Target, a type II toxin-antitoxin system RelE/ParE family toxin from the DPANN group (possibly a single domain): MFQVVLGPAARRFLKKCETEIYGRMMEKIKQLCADPFPPDLKRVVGRKEKVFRVRVGDYRILYLVFYDKNELLIADIDKRSRAY

Starting antibody Fv, numbered sequentially along each chain: VH: DVQLQESGPSLVKPSQTLSLTCSVTGDSITSNPWSWIRKFPGNRLEYMGYVSISGTTYYNPSLKSRISITRDTSKNQYYLDLNSVTTEDTATYYCANTQGKYWGQGTLVTVSA VL: DIVLTQSPATLSVTPGNSVSLSCRASQSVDRILHWYQQKSHESPRLLIKYASTLESGIPSRFRGRGRGTRFRLSINSVETEDFGMYFCQQVWEYPRTFGGGTKLEIK

In silico complex, binder last:
């Protein structure tokens, strides 16, 4: 199991979100700690760092995996926009 | 001390459903995502699918219309159902956690008339 | 699907010598590749995770390296218990796929 580290943006989101949304985000984060490469992951392009993205309903979670430290950094959680 | 054990029939007739059970001891099945993997004659391994900690499933597209993975948290078991089998489904079937650390011993299922 | 091609198919070695096994991916899998050993009548055993991280309890004579499309498993001073099949697995993209295996056998 990876250890979760919450970045500032993710921590702020979780502090202010509704209880149901909090529960759904924490459940997905727990899944990512057990398996950081689920079928629905996407790599965020245009970044030097390997940033991964998964969806939870209308929301997305951005994260990085530090294999040698056994850490999963949750960099951001926000409401996904469908606009292009 | 996590242990996995496959159980089920060793012989299944073509067109029937292959049904296997994986019994997990030493941990709760809600603590890990769990997979089914099979090994064909000739040493080819195929990842069949998994059930997540939350109970959602993912299936190999090659099997999607035929495969079902379910679990029973009260029995600490998860299951494979593979419908409409043919002789090409003859393989050794393994249960494993998705990270690949824990594996069952494997069970050979032969599909034959 | 990402195809993993392992070479050689069979590798004969005298115990005490060192070997290197190859796994090549049809597209980049970054370093999200695992190595397994499977002996006759046994289940697969995880050796190396994420290309280079040794699984707990695996002897240090096993080493993994690689990134992108080219990966190698090295065994320094092969021991008699090392003979068997070796498989690479990518977990970068679904469906997860395995290589065709390398059989390590006594010369």
């Amino acid at each position: 199991m990876f250890q979760v580290v919450l970045g500032p943006a993710a921590r702020r989101f979780l502090k202010k979100c509704e209880t149901e949304i909090y529960g759904r985000m924490m459940e997905k984060i727990k899944q990512l700690c057990a398996d950081p490469f689920p079928p629905d992951l996407k790599r965020v392009v245009g970044r030097k760092e390997k940033v991964f993205r998964v969806r939870v309903g209308d929301y997305r979670i951005l994260y990085l995996v530090f294999y040698d430290k056994n850490e999963l950094l949750i960099a951001d959680i926000d409401k996904r926009s469908r606009a292009y | 001390d996590v242990q996995l054990q496959e159980s089920g029939p060793s012989l299944v007739k073509p067109s029937q459903t292959l049904s296997l059970t994986c019994s997990v001891t030493g941990d709760s099945i809600t603590s890990n995502p769990w997979s089914w993997i099979r090994k064909f004659p000739g040493n080819r391994l195929e990842y069949m699918g998994y059930v997540s900690i939350s109970g959602t499933t993912y299936y190999n597209p090659s099997l999607k219309s035929r495969i079902s993975i379910t679990r029973d948290t009260s029995k600490n078991q998860y299951y494979l159902d593979l419908n409409s089998v043919t002789t090409e489904d003859t393989a050794t079937y393994y249960c494993a956690n998705t990270q690949g650390k824990y594996w069952g011993q494997g069970t050979l299922v032969t599909v034959s008339a | 699907d990402i195809v993993l091609t392992q070479s050689p198919a069979t590798l004969s070695v005298t115990p005490g010598n060192s070997v290197s096994l190859s796994c090549r991916a049809s597209q980049s899998v970054d370093r999200i590749l695992h190595w397994y050993q499977q002996k006759s009548h046994e289940s697969p055993r995880l050796l190396i995770k994420y290309a280079s991280t040794l699984e707990s309890g695996i002897p240090s004579r096993f080493r993994g390296r690689g990134r992108g499309t080219r990966f190698r498993l090295s065994i320094n001073s092969v021991e008699t218990e090392d003979f068997g099949m070796y498989f690479c697995q990518q977990v970068w993209e679904y469906p997860r796929t395995f290589g065709g295996g390398t059989k390590l056998e006594i010369k």

All structures and binding outcomes described here were computed, and none was measured.

## Mutant 1

Light I32V+Y50Q+Y94H ranked far below the starting design, which remained the incumbent. Light Ile32 had packed against target Phe37 and Tyr67, light Tyr50 against both of these and Phe2, and light Tyr94 against target Pro38 and Pro39. All three replacements reduced nonpolar surface, but without a reliable pose their effects could not be separated.

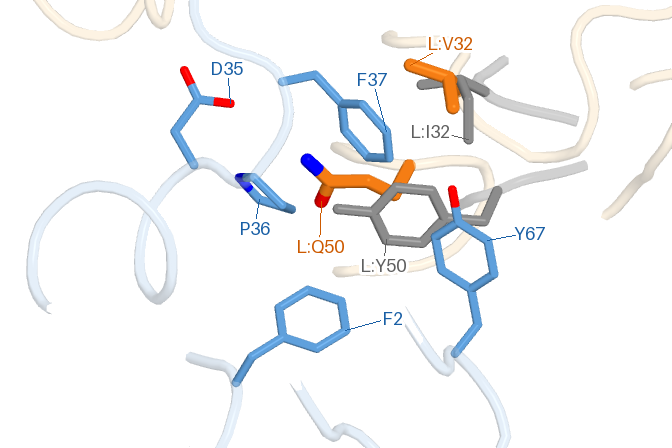
Light Y50Q+I32V near target Phe2, Phe37 and Tyr67, with old side chains gray, new ones orange and target residues blue. Only one of the repeated predictions is pictured each time, with dashes for its possible hydrogen bonds; the description keeps to bonds found in a majority of the models.

## Mutant 2

Heavy Y58F + light D30N was far less likely to bind, by the model, and could not be placed with confidence. Heavy Tyr58, which had rested on target Pro39, lost only its hydroxyl. Light Asp30 lost the charge behind its salt bridge with target Lys50, a plausible but unisolated cause.

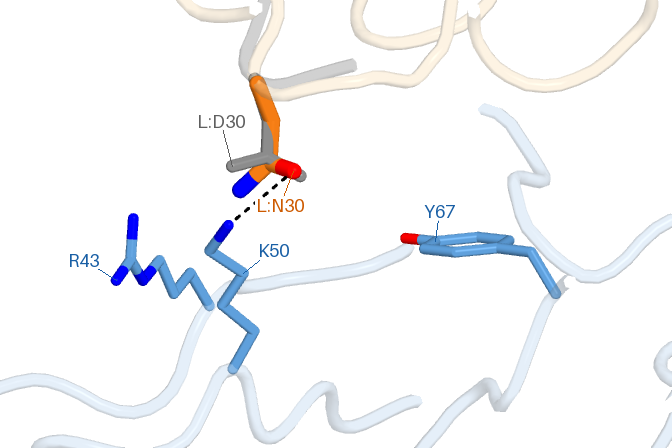
Light D30N near target Arg43, Lys50 and Tyr67.

## Mutant 3

Heavy Y50G+Y58I + light Y50F ranked far worse, with no dependable pose. Both heavy tyrosines had packed on target Pro39, and aromatic rings make good partners for proline, so removing both may have been costly. The hydroxyl of light Tyr50 was removed at the same time.

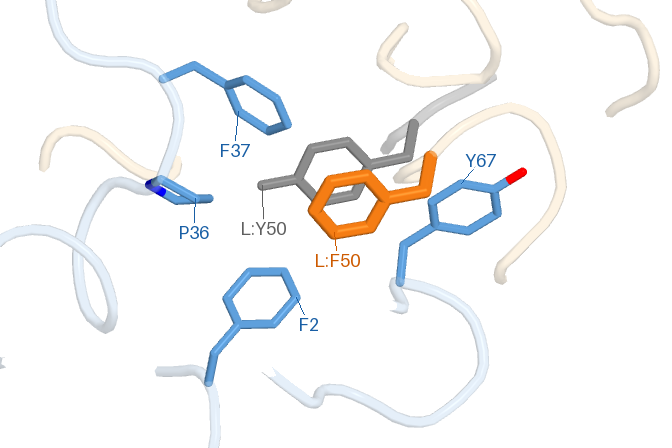
Light Y50F near target Phe2, Phe37 and Tyr67.

## Mutant 4

Heavy P33S + light D30E ranked about level with the incumbent and was not kept. Heavy Ser33 only grazed target Ala34, where proline had packed, while heavy Thr98 gained contact with target Asp35. Light Glu30 preserved the salt bridge to target Lys50, suggesting that a longer acid could serve here.

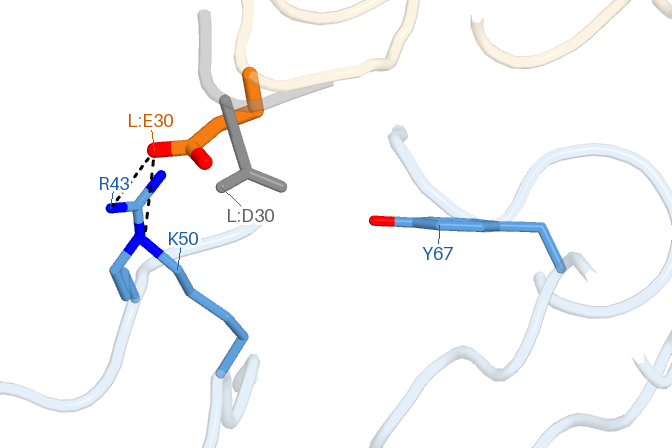
Light D30E near target Arg43, Lys50 and Tyr67.

## Mutant 5

Heavy I53L + light T53I ranked higher and became the incumbent. In CDR-H2, Leu53 kept isoleucine's packing on target Lys30 but lost that on Gln31. In CDR-L2, Thr53 had scarcely reached target Asp68, whereas Ile53 lay against target Tyr67. This new hydrophobic contact may have helped, although neither replacement was tested alone.

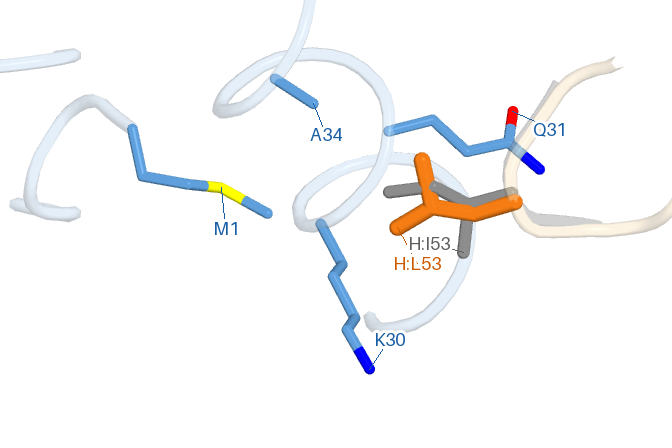
Heavy I53L near target Lys30, Gln31 and Ala34.

## Mutant 6

Heavy P33I was more likely to bind, by the model, and was carried forward. Like proline, this CDR-H1 isoleucine packed on target Ala34, whose small methyl group may have suited a larger hydrophobic partner.

Neighboring contacts shifted as well. Heavy Leu53 reached target Gln31, and heavy Thr98 and Gln99 replaced light Tyr94 in hydrogen bonding to target Asp35. Heavy Gln99 lost its bond to the target Ala34 backbone, and light Trp92 its packing on target Arg43.

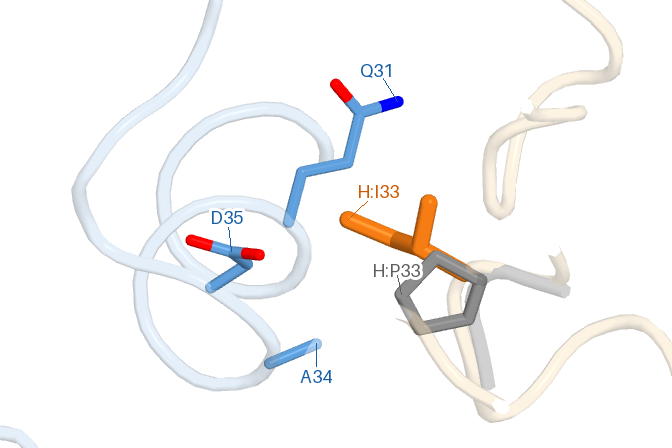
Heavy P33I near target Gln31, Ala34 and Asp35.

## Mutant 7

Heavy L53G + light Y94F ranked far lower than the incumbent. Heavy Gly53 gave up leucine's packing on target Lys30 and Gln31, making only glancing contact with the latter. Light Phe94 stayed on target Pro39 but left Pro38. Reduced packing at either site could have contributed.

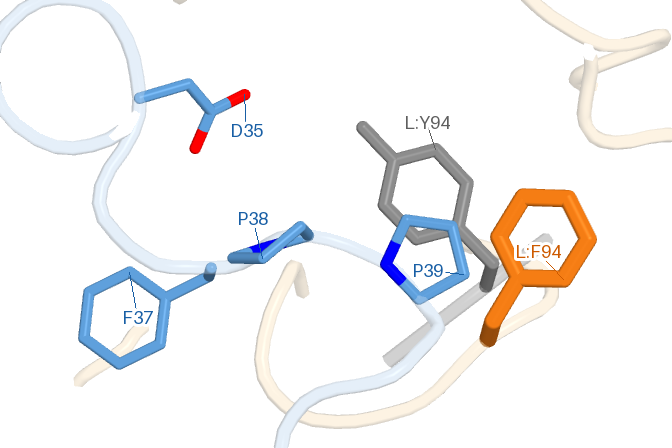
Light Y94F near target Asp35, Pro38 and Pro39.

## Mutant 8

Alone, heavy L53K ranked worse. Lysine still packed on target Lys30 and Gln31 and added a hydrogen bond to the Lys30 backbone, while heavy Thr98 and Gln99 lost their bonds to target Asp35. A positive charge beside the target's lysine may have outweighed the added bond.

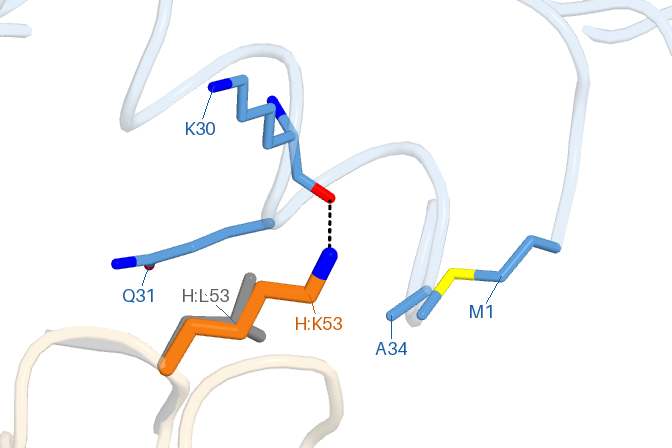
Heavy L53K near target Lys30, Gln31 and Ala34.

## Mutant 9

Light D30Q made binding less likely, by the model. Aspartate's packing and salt bridge with target Lys50 disappeared, and the neutral glutamine merely brushed target Arg43. Hydrogen bonds around target Asp35 also rearranged. Because similarly sized glutamate had kept the bridge in mutant 4, charge appeared to matter more than length.

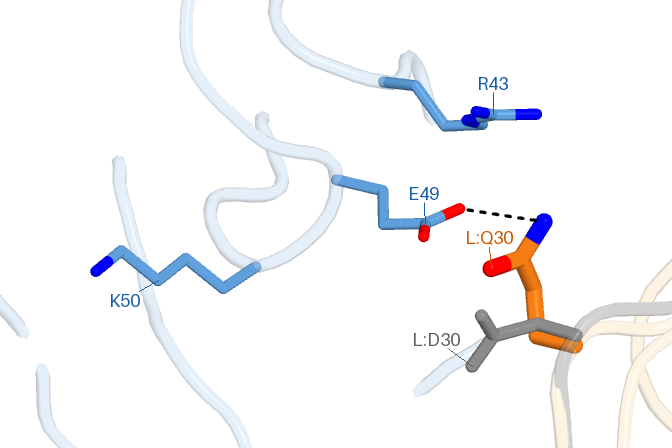
Light D30Q near target Arg43, Glu49 and Lys50.

## Mutant 10

With light I53L the ranking was essentially unchanged, and isoleucine was retained. Leucine kept the packing on target Tyr67 and extended it to Asp68, suggesting that either aliphatic shape suited this position.

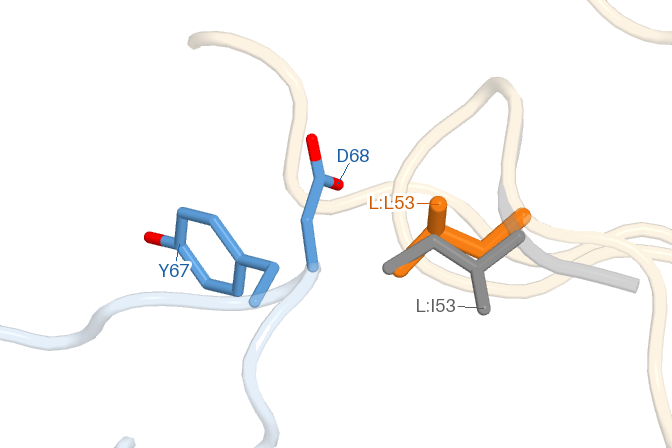
Light I53L near target Tyr67 and Asp68.

## Mutant 11

Light Y50F+Y94L ranked far worse and yielded no trustworthy pose. Light position 50, previously against target Phe2, Phe37 and Tyr67, kept its ring but lost its hydroxyl. Light position 94 lost the ring that had covered target Pro38 and Pro39. The cost could not be assigned to either alone.

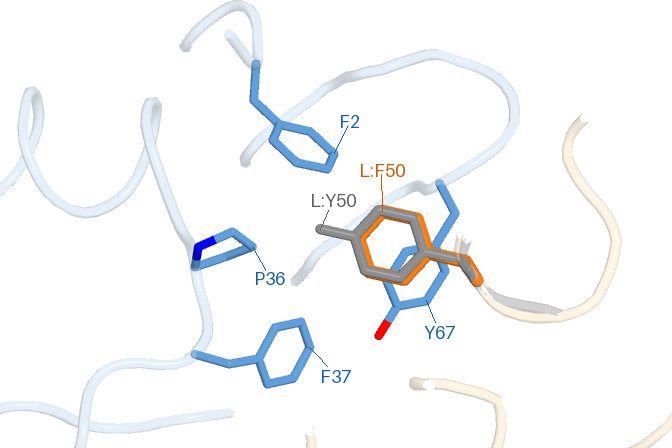
Light Y50F, laid onto the earlier design's pose, near target Phe2, Phe37 and Tyr67.

## Mutant 12

Heavy S54N + light I32V+Y50R ranked better and became the new incumbent. Heavy Asn54 kept serine's hydrogen bond to target Gln31 and added one to Glu27, which serine had only packed against. Light Val32 retained isoleucine's contacts with target Phe37 and Tyr67. Light Arg50 left target Phe37 but still packed on Phe2 and Tyr67, and formed hydrogen bonds to target Asn70 and the Tyr67 backbone.

Elsewhere, light Asp30 gained a hydrogen bond to target Tyr67, and heavy Thr98 and Gln99 shifted from target Asp35 to Ala34. Arginine's combination of a long aliphatic stem and a hydrogen-bonding tip plausibly suited its site, but credit belonged to the replacements jointly.

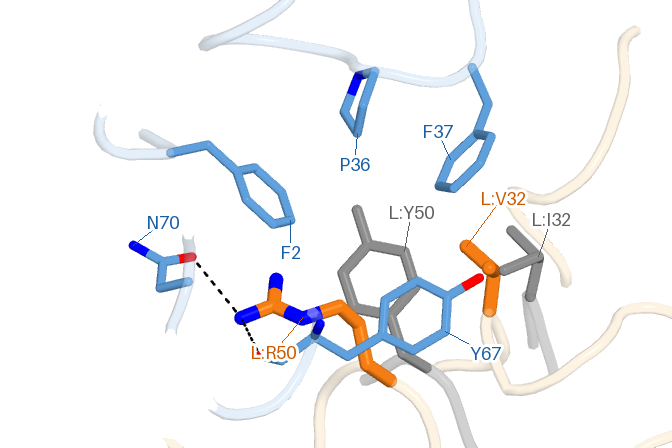
Light Y50R+I32V near target Phe2, Phe37, Tyr67 and Asn70.

## Mutant 13

Light R31F ranked lower than the incumbent. In CDR-L1, phenylalanine preserved arginine's packing on target Tyr67 but could not form its salt bridge with target Asp68, the likely source of the decline.

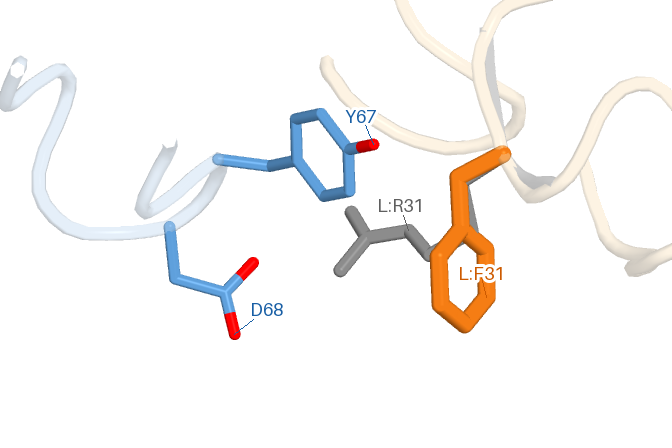
Light R31F near target Tyr67 and Asp68.

## Mutant 14

By the model, heavy S31I+N54S + light D30F was far less likely to bind, and its pose was unresolved. Heavy Ser31 had only skimmed target Met1 and Lys30, while heavy Asn54 had hydrogen bonded to target Glu27 and Gln31. Light Phe30 could supply neither aspartate's salt bridge to target Lys50 nor its hydrogen bond to Tyr67. Mutant 9 made that loss of charge a probable contributor.

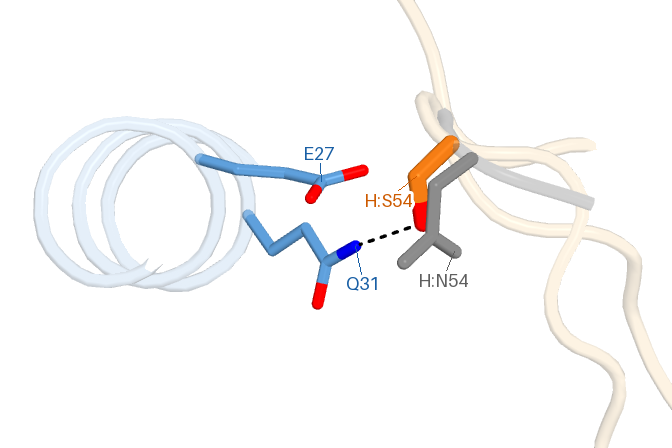
Heavy N54S near target Glu27 and Gln31.

## Mutant 15

Heavy N54L + light Y94N ranked far lower, without a credible placement. Heavy Leu54 lacked the amide that had bonded to target Glu27 and Gln31. Light Asn94 lacked the size of tyrosine, which in the incumbent both packed on target Pro38 and Pro39 and hydrogen bonded to Asp35. Either loss might have been responsible.

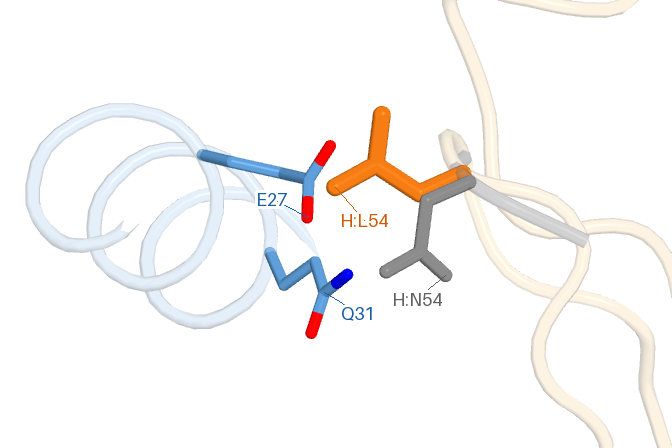
Heavy N54L, laid onto the earlier design's pose, near target Glu27 and Gln31.

## Mutant 16

For heavy Y58G + light R31Y the ranking was far worse, and no reliable pose emerged. Glycine removed the ring that had packed on target Pro39, and tyrosine removed the charge paired with target Asp68. The fall exceeded that for light R31F alone, hinting that heavy Tyr58 also mattered.

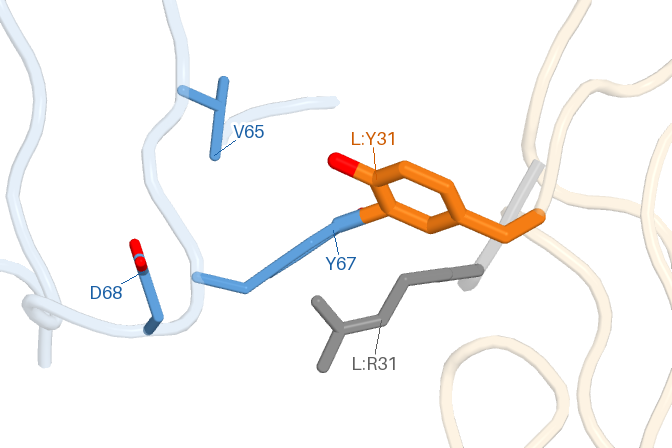
Light R31Y near target Val65, Tyr67 and Asp68.

## Mutant 17

Light Y94I by itself was far less likely to bind, by the model, and left the pose uncertain. Isoleucine offered neither tyrosine's flat ring for target Pro38 and Pro39 nor its hydroxyl for target Asp35. This isolated replacement suggested that losing light Tyr94 had also hurt mutants 1, 7, 11 and 15.

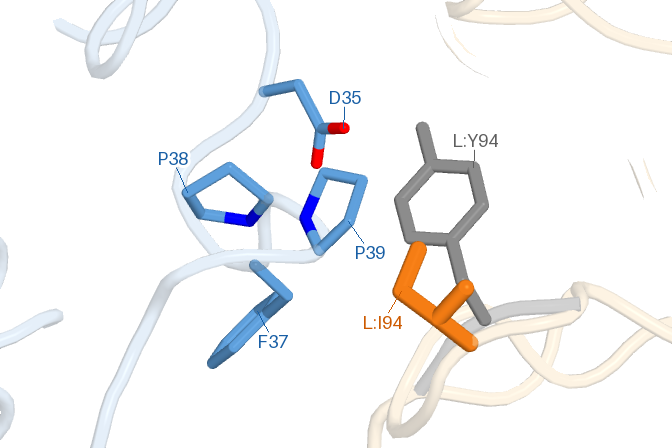
Light Y94I, laid onto the earlier design's pose, near target Asp35, Pro38 and Pro39.

## Final design and target preferences

Mutant 12 was the best overall, ranking far higher than the start, with a confidently predicted interface. It carried heavy P33I+I53L+S54N + light I32V+Y50R+T53I.

Final sequence: VH: DVQLQESGPSLVKPSQTLSLTCSVTGDSITSNIWSWIRKFPGNRLEYMGYVSLNGTTYYNPSLKSRISITRDTSKNQYYLDLNSVTTEDTATYYCANTQGKYWGQGTLVTVSA VL: DIVLTQSPATLSVTPGNSVSLSCRASQSVDRVLHWYQQKSHESPRLLIKRASILESGIPSRFRGRGRGTRFRLSINSVETEDFGMYFCQQVWEYPRTFGGGTKLEIK

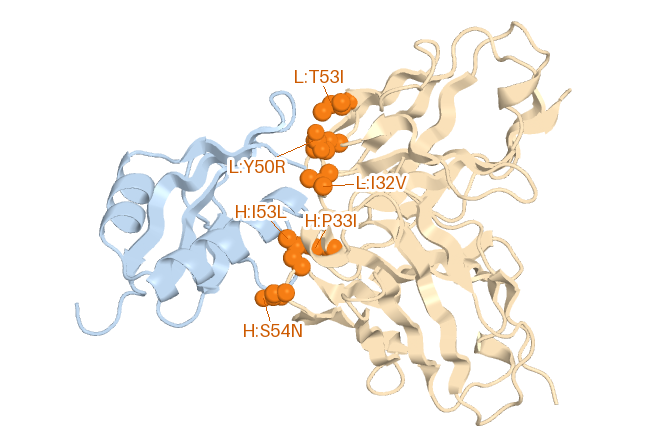
The whole final complex, with the target pale blue, the binder pale orange and side chains differing from the start as orange spheres.

The predictions favored aromatic cover for target Pro38 and Pro39, most clearly tyrosine at light 94, with heavy Tyr50 and Tyr58 supported only by combined replacements. They favored an acid at light 30 facing target Lys50 and arginine at light 31 facing target Asp68. Light Arg96, paired with target Asp35, and light Trp92, on target Phe37, Arg43 and Phe52, also carried contacts but were never varied.

Aliphatic side chains were preferred at heavy 33, against target Ala34, and heavy 53, against target Lys30 and Gln31. The best combination also included isoleucine at light 53, asparagine at heavy 54 bonding to target Glu27 and Gln31, and light Val32 and Arg50 around target Tyr67. The predictions argued against replacing light Tyr94, stripping the rings from target Pro39, neutralizing light 30 or 31, or placing a positive charge beside target Lys30.